# Side-chain replacements in a minibinder against the nitrite reductase small subunit

The target is the nitrite reductase (NADH) small subunit from Actinomycetes.

Target sequence: MSWVTVGHVRDLTPGEGRTFVVDGHQIAVFLLPDGSLRATAAVCPHKGGPLADGQIDSNVVVCPLHQYAFAFESGLCTTGEVEAVPVYAARLLNEEIHIRL

Starting binder sequence: SRRREIRALRRWMRRLARKIRRRRPDPEALALKLEAVAEGIGEFDPELLRAEARILRELLEFVRDDPDLAAGVRRAYRFVVELLAEQ

Structure prediction before any mutation:
Amino acid sequence: MSWVTVGHVRDLTPGEGRTFVVDGHQIAVFLLPDGSLRATAAVCPHKGGPLADGQIDSNVVVCPLHQYAFAFESGLCTTGEVEAVPVYAARLLNEEIHIRL
Amino acid sequence: SRRREIRALRRWMRRLARKIRRRRPDPEALALKLEAVAEGIGEFDPELLRAEARILRELLEFVRDDPDLAAGVRRAYRFVVELLAEQ
Repeated sequence: MSWVTVGHVRDLTPGEGRTFVVDGHQIAVFLLPDGSLRATAAVCPHKGGPLADGQIDSNVVVCPLHQYAFAFESGLCTTGEVEAVPVYAARLLNEEIHIRL
Repeated sequence: SRRREIRALRRWMRRLARKIRRRRPDPEALALKLEAVAEGIGEFDPELLRAEARILRELLEFVRDDPDLAAGVRRAYRFVVELLAEQ
């Protein structure tokens, strides 16, 4: 089991997400105001909305197209009958963003 | 509903325009183009939709070196093309 480096913390803005492409996967990485990271697949399972551009709080990301919310902890949709989004472990190490695939 | 989708798309395009302003060396022209698309997208006029698709395709060329911005612009383009196909 290994961590993959996808970018540097300077590529992120607190309170927002950003899409990275790693090993053919589009992954949205979110920097929470407390400095912690969260990661999901970047493509909303409903109709392909860009989750990296979604609004967030500490628990969920809200897809900007149809406002389905997905829990960072589990990927489950909390607001409707939408398939769960894949979620990934994410961490900062030496100011680099690491994702566990 | 379609109206709700269009409002959400406008809000999202404005957020994307703010990202462009932060990341591009001459951001205002690109951001203004995207904001113009967001303002017009709520009309289901085929000629307007075709013009908006052209703007988004052109915008993609200016942001394709940033995968995050390019993904956003490409998805917006696909949405406009899908609306046009429904006409």

All complexes are modeled, and the binding outcomes drawn from them are predictions, not measurements.

## R15N

R15N on the binder lowers predicted binding relative to the starting design. R15, in helix 1, hydrogen-bonds to the backbone of target D53. The variant cannot be placed reliably on the target, possibly because asparagine is too short to reach that backbone.

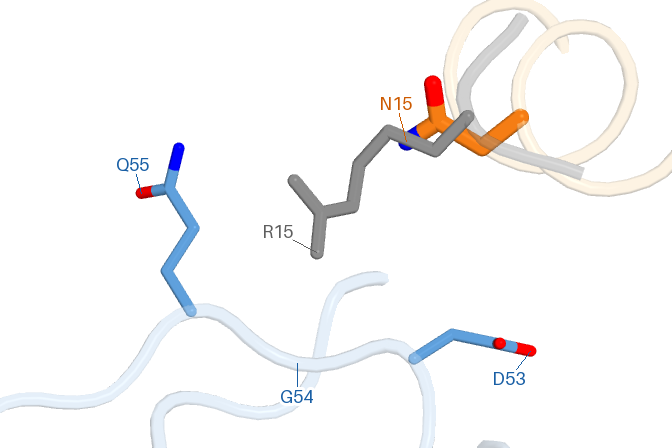
R15N near target D53, G54 and Q55, with the old side chain gray, the new one orange and target residues blue. Throughout, dashed lines are the polar contacts of just the one model drawn; only those that persist from model to model count as bonds in the text.

## E5D

The E5D variant is predicted to engage the target less strongly than the starting design. E5, in helix 1, rests against target H66 and hydrogen-bonds to it. Aspartate keeps the charge but gives an uncertain placement, suggesting that glutamate's extra methylene matters.

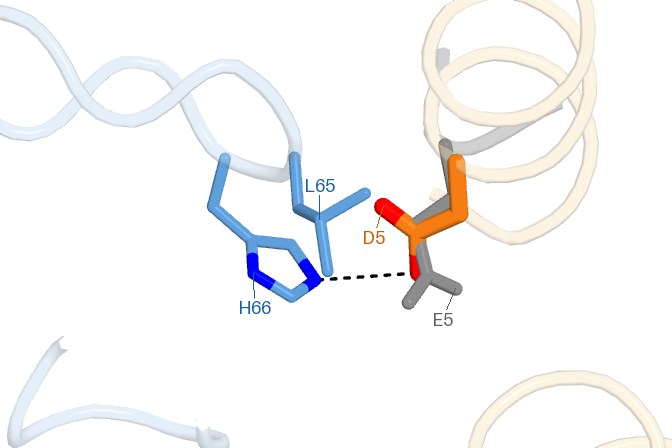
E5D near target L65 and H66.

## D26E

The predicted effect of D26E is to strengthen binding greatly. Neither side chain at this binder loop position holds a steady target contact, and binder R75 loses its packing against target G48, so the contacts do not explain the gain. This variant becomes the current lead.

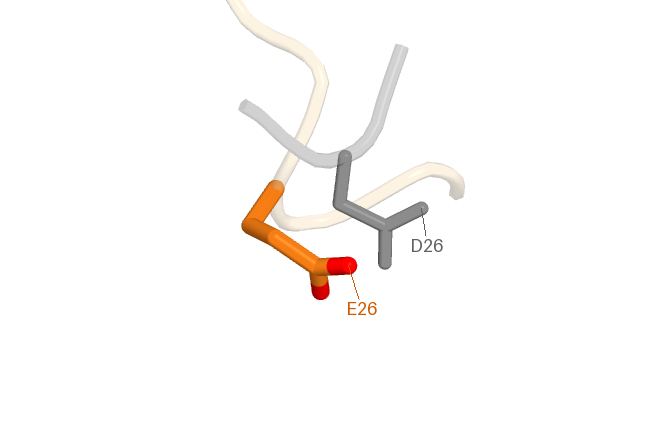
D26E, with no target residue close enough to draw.

## D68N

In the D68N variant, the modeled interaction is much weaker than in the current lead. D68, in helix 4, lies against target R18 and T19 and hydrogen-bonds to T19, including its backbone. Asparagine removes a negative charge close to target D53, yet no dependable binding geometry emerges. The carboxylate may do more good beside R18 and T19 than harm near D53.

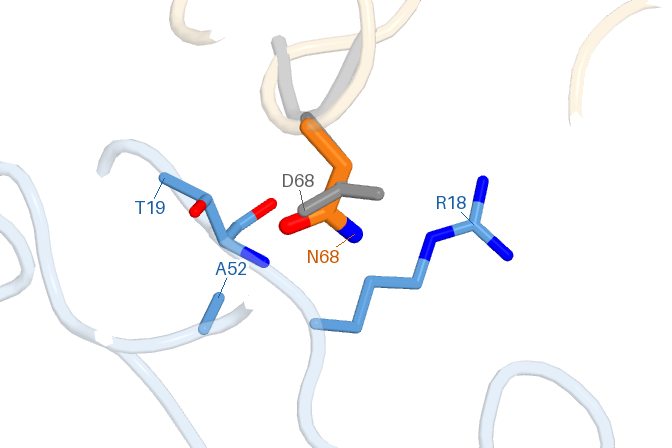
D68N laid onto the earlier design's pose, near target R18, T19 and A52.

## R75Y

The R75Y variant is expected to bind far less strongly than the current lead. R75, in helix 4, hydrogen-bonds to the backbone of target K47 and G48. Tyrosine leaves the complex poorly defined, perhaps because a rigid ring cannot reproduce arginine's bonding to this loop.

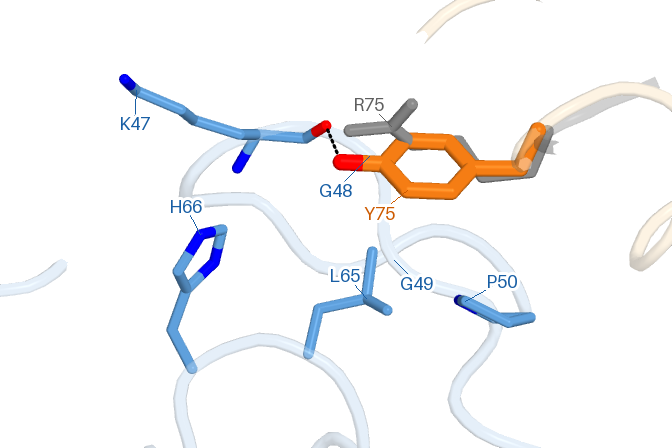
R75Y near target K47–P50, L65 and H66.

## G72A

G72A on the binder raises predicted binding sharply over the current lead. Glycine at this helix 4 position has no steady target contact, whereas alanine grazes target P50 and D53. Binder R15 gains packing against target Q55, and binder K19 and R22 gain hydrogen bonds to the target's G17 backbone and T13, respectively, although binder E5 no longer rests on target H66. The methyl group may fill a small gap and steady the helix. D26E/G72A becomes the current lead.

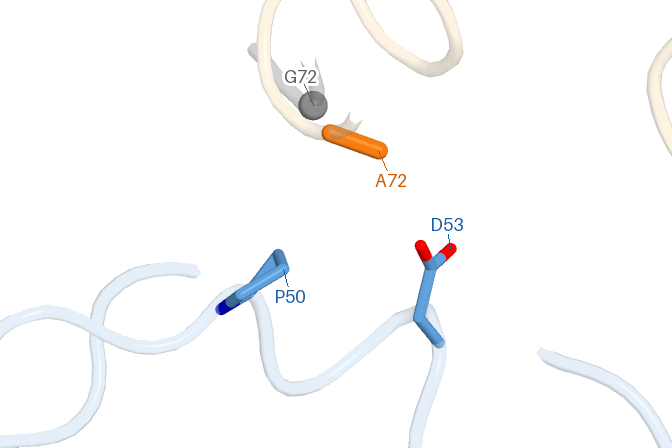
G72A near target P50 and D53.

## W12Y

The W12Y variant is computed to engage the target much less strongly than the current lead. W12, in helix 1, covers target P50, D53, P64 and L65 and hydrogen-bonds to D53. With tyrosine the binder finds no clear placement, suggesting that the smaller ring cannot match the indole's combination of broad surface and well-placed donor.

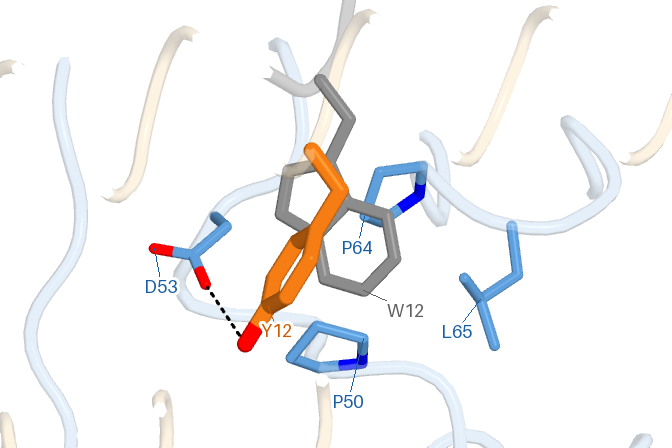
W12Y near target P50, D53, P64 and L65.

## V81R

The expected effect of V81R is to weaken binding greatly. Neither residue at this helix 4 position contacts the target consistently, so the interface offers no explanation. A long, charged side chain might disturb the binder's own packing.

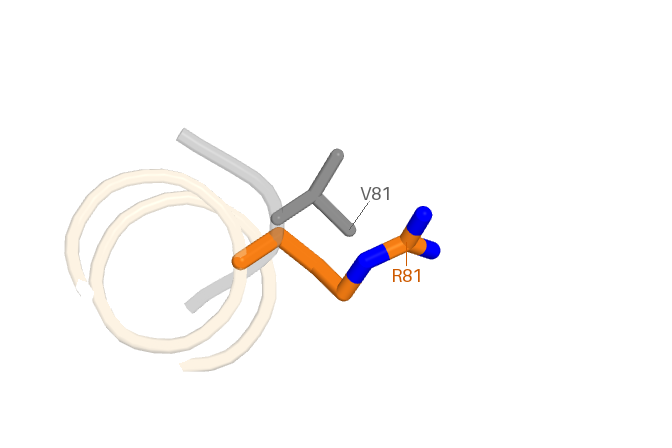
V81R, with no target residue close enough to draw.

## A8S

In the A8S variant, the predicted interaction is greatly weakened. A8, in helix 1, lightly brushes target P64, L65 and Q67. Serine adds hydrogen bonds to Q67 and the L65 backbone, but binder R22, P67 and R75 lose contacts with target T13, V21 and P50, respectively. The new bonds may come at the expense of the overall fit.

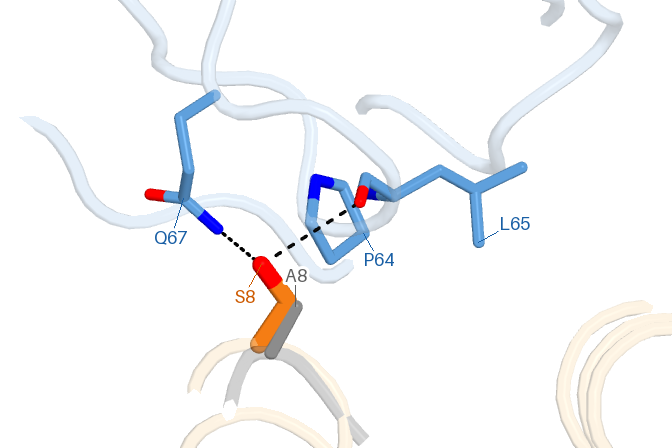
A8S near target P64, L65 and Q67.

## A8M

The A8M variant is also expected to bind far less strongly than the current lead. Methionine leans on target Q67 in place of alanine's light contacts, while binder R22 loses its packing and hydrogen bond with target T13. Since polar and bulky replacements both fare poorly, this site appears to suit a small nonpolar residue.

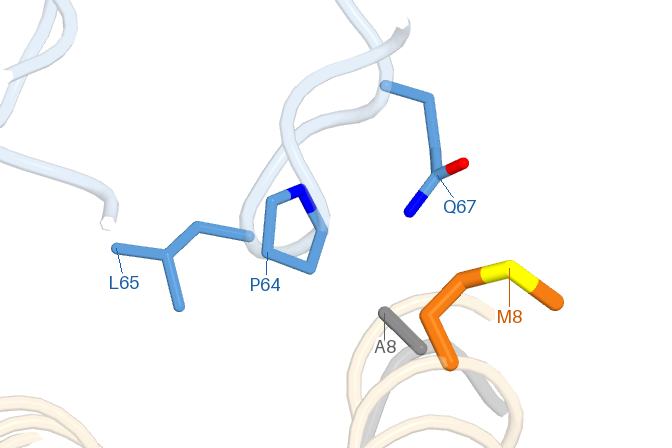
A8M near target P64, L65 and Q67.

## R75F

R75F on the binder lowers predicted binding sharply. In the current lead, R75 hydrogen-bonds to the backbone of target K47 and lies against G48 and P50. Phenylalanine extends the packing to target G49 and L65 but cannot form that bond. In helix 1, E5 and A8 gain target contacts while W12 and R15 lose some. Added nonpolar contact apparently does not compensate for these losses.

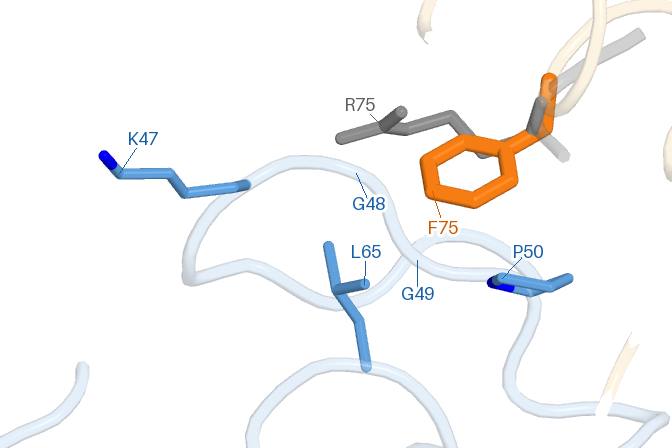
R75F near target K47–P50 and L65.

## R22H

The R22H variant is predicted to engage the target far less strongly than the current lead. R22, in helix 1, forms a salt bridge with target E16 and both touches and hydrogen-bonds to T13. The variant's placement is unreliable, plausibly because histidine is shorter and mostly uncharged.

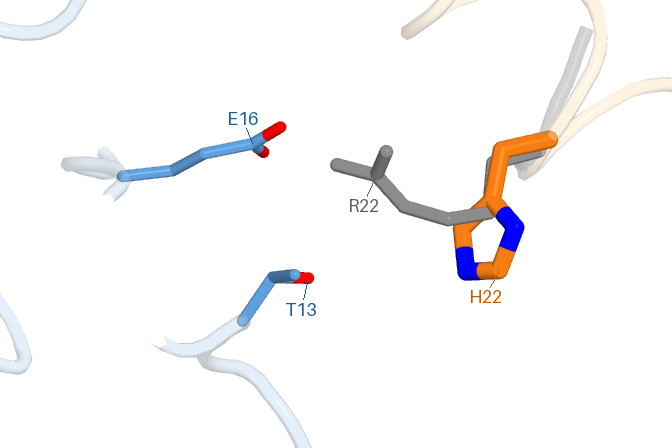
R22H near target T13 and E16.

## K19L

The computed effect of K19L is to weaken binding greatly. K19, in helix 1, forms a salt bridge with target D53 and hydrogen-bonds to the backbone of G17 and A52. Leucine can do neither, which may explain why no convincing complex emerges.

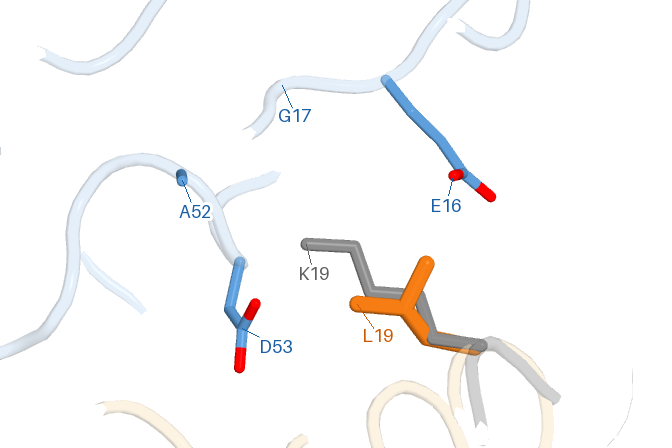
K19L laid onto the earlier design's pose, near target E16, G17, A52 and D53.

## R75K

In the R75K variant, the modeled interaction is much weaker. Lysine preserves the charge, but the binder's position becomes uncertain. Together with the tyrosine and phenylalanine variants, this suggests that arginine's reach and flat guanidinium group are what suit the target's K47–P50 loop in this pose.

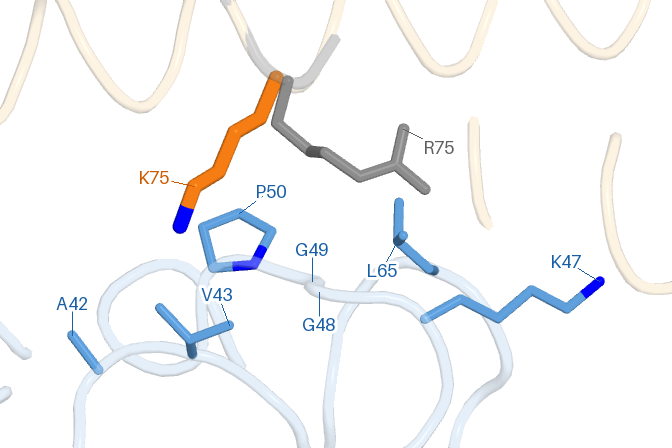
R75K near target A42, V43, K47–P50 and L65.

## F79H

The F79H variant is expected to bind far more strongly than the current lead. F79, in helix 4, rests on target L65, whereas histidine has no steady target contact, and the binder shifts. Binder E5 regains packing and a hydrogen bond with target H66, and binder A8 settles against L65. Binder W12, R15 and R22 lose contacts with target L65, Q55 and T13, respectively. The benefit may therefore come from the new pose. D26E/G72A/F79H becomes the current lead.

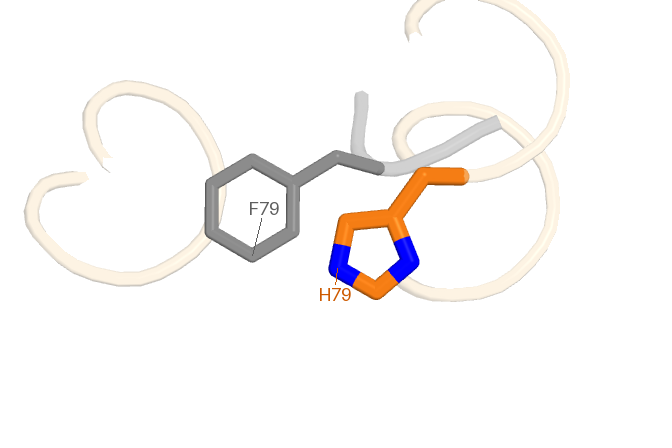
F79H with the old binder laid onto the new pose and no target residue close enough to draw.

## R15N in the D26E/G72A/F79H background

R15N on this binder lowers predicted binding sharply. Here R15 lies against target D53 as well as hydrogen-bonding to its backbone. Asparagine again leaves the placement unresolved, consistent with a need for a long donor in both poses.

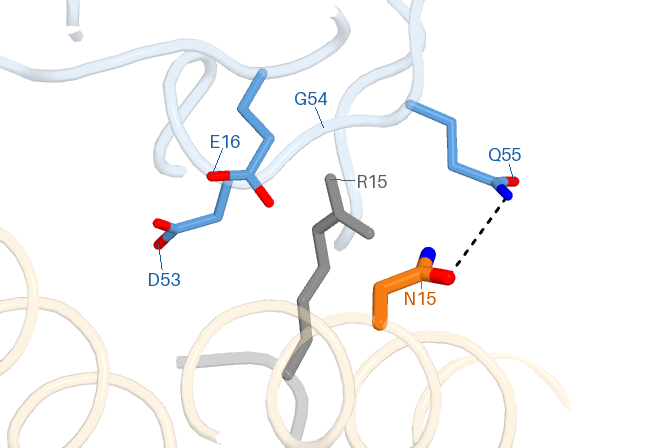
R15N near target E16, D53, G54 and Q55.

## L32D

The L32D variant is predicted to engage the target less strongly than the current lead. L32, in helix 2, sits against target V21 and Q26. Aspartate holds no steady contact, probably because a short, charged group suits this partly nonpolar patch poorly. The binder shifts, recovering the W12, R15 and R22 contacts lost with F79H and giving up those gained by E5 and A8.

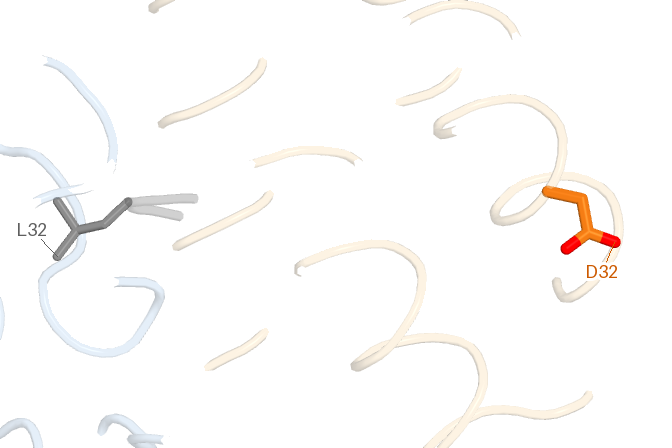
L32D with the old binder laid onto the new pose and no target residue close enough to draw.

## R24K

The predicted effect of R24K is to weaken binding greatly. R24, in a binder loop, hydrogen-bonds through its backbone to target R18. With lysine this bond disappears, the pose shifts, and binder R23 loses hydrogen bonds to the backbone of target R10 and D11, although helix 1 gains some contacts. Because lysine has the same backbone, the effect is probably indirect, perhaps through loop shape.

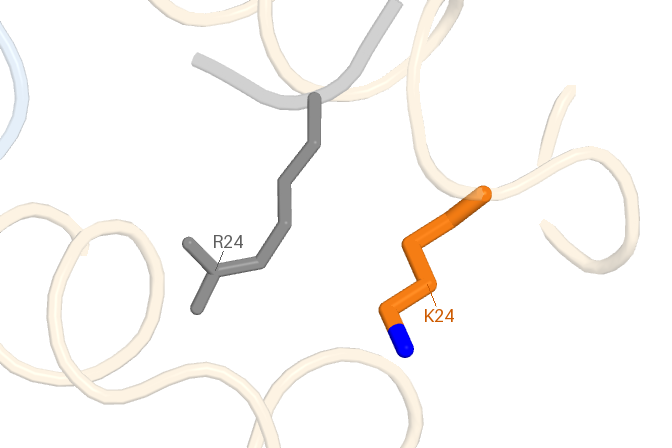
R24K with the old binder laid onto the new pose and no target residue close enough to draw.

## Final design and target preferences

The best design overall is D26E/G72A/F79H, with a confidently modeled interface and much stronger predicted binding than the starting design.

Final binder sequence: SRRREIRALRRWMRRLARKIRRRRPEPEALALKLEAVAEGIGEFDPELLRAEARILRELLEFVRDDPDLAAAVRRAYRHVVELLAEQ

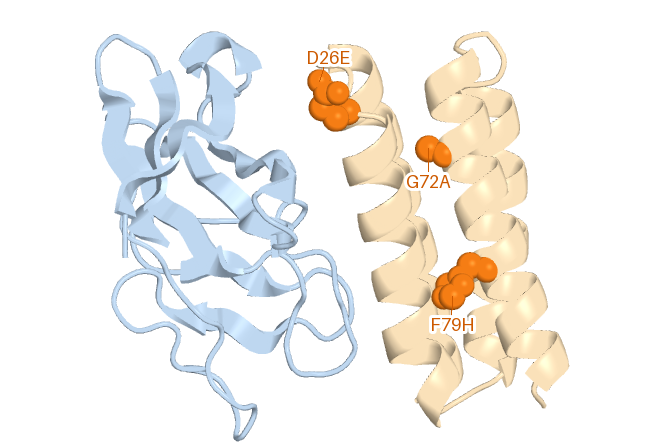
The final complex, with the target pale blue, the binder pale orange and side chains that differ from the start as orange spheres.

The predictions favor an interface centered on target D53, with binder W12 as a large aromatic donor, R15 as a long donor to its backbone, and K19 as a charged partner. Around this center they favor glutamate at binder position 5 for target H66 and K47, alanine at 8 against L65, and arginine at 22 for E16. Binder R23 and R24 hold target R10–T13 and R18, respectively.

In the final pose, helix 2 adds nonpolar contacts, with L32 on target V21 and Q26, and a further salt bridge from K33 to target D53. Its A29, A36, V37 and F44 also meet the target, but of these helix 2 residues only L32 is tested. Binder D68 and R75 are favored in the earlier pose, though neither is among the final contacts.

The predictions also favor E26, A72 and H79 on the binder, which have little or no direct target contact. They disfavor shortening or neutralizing the charged contact residues, exchanging arginine for lysine at 24 or 75, enlarging A8, and introducing charge at L32 or V81.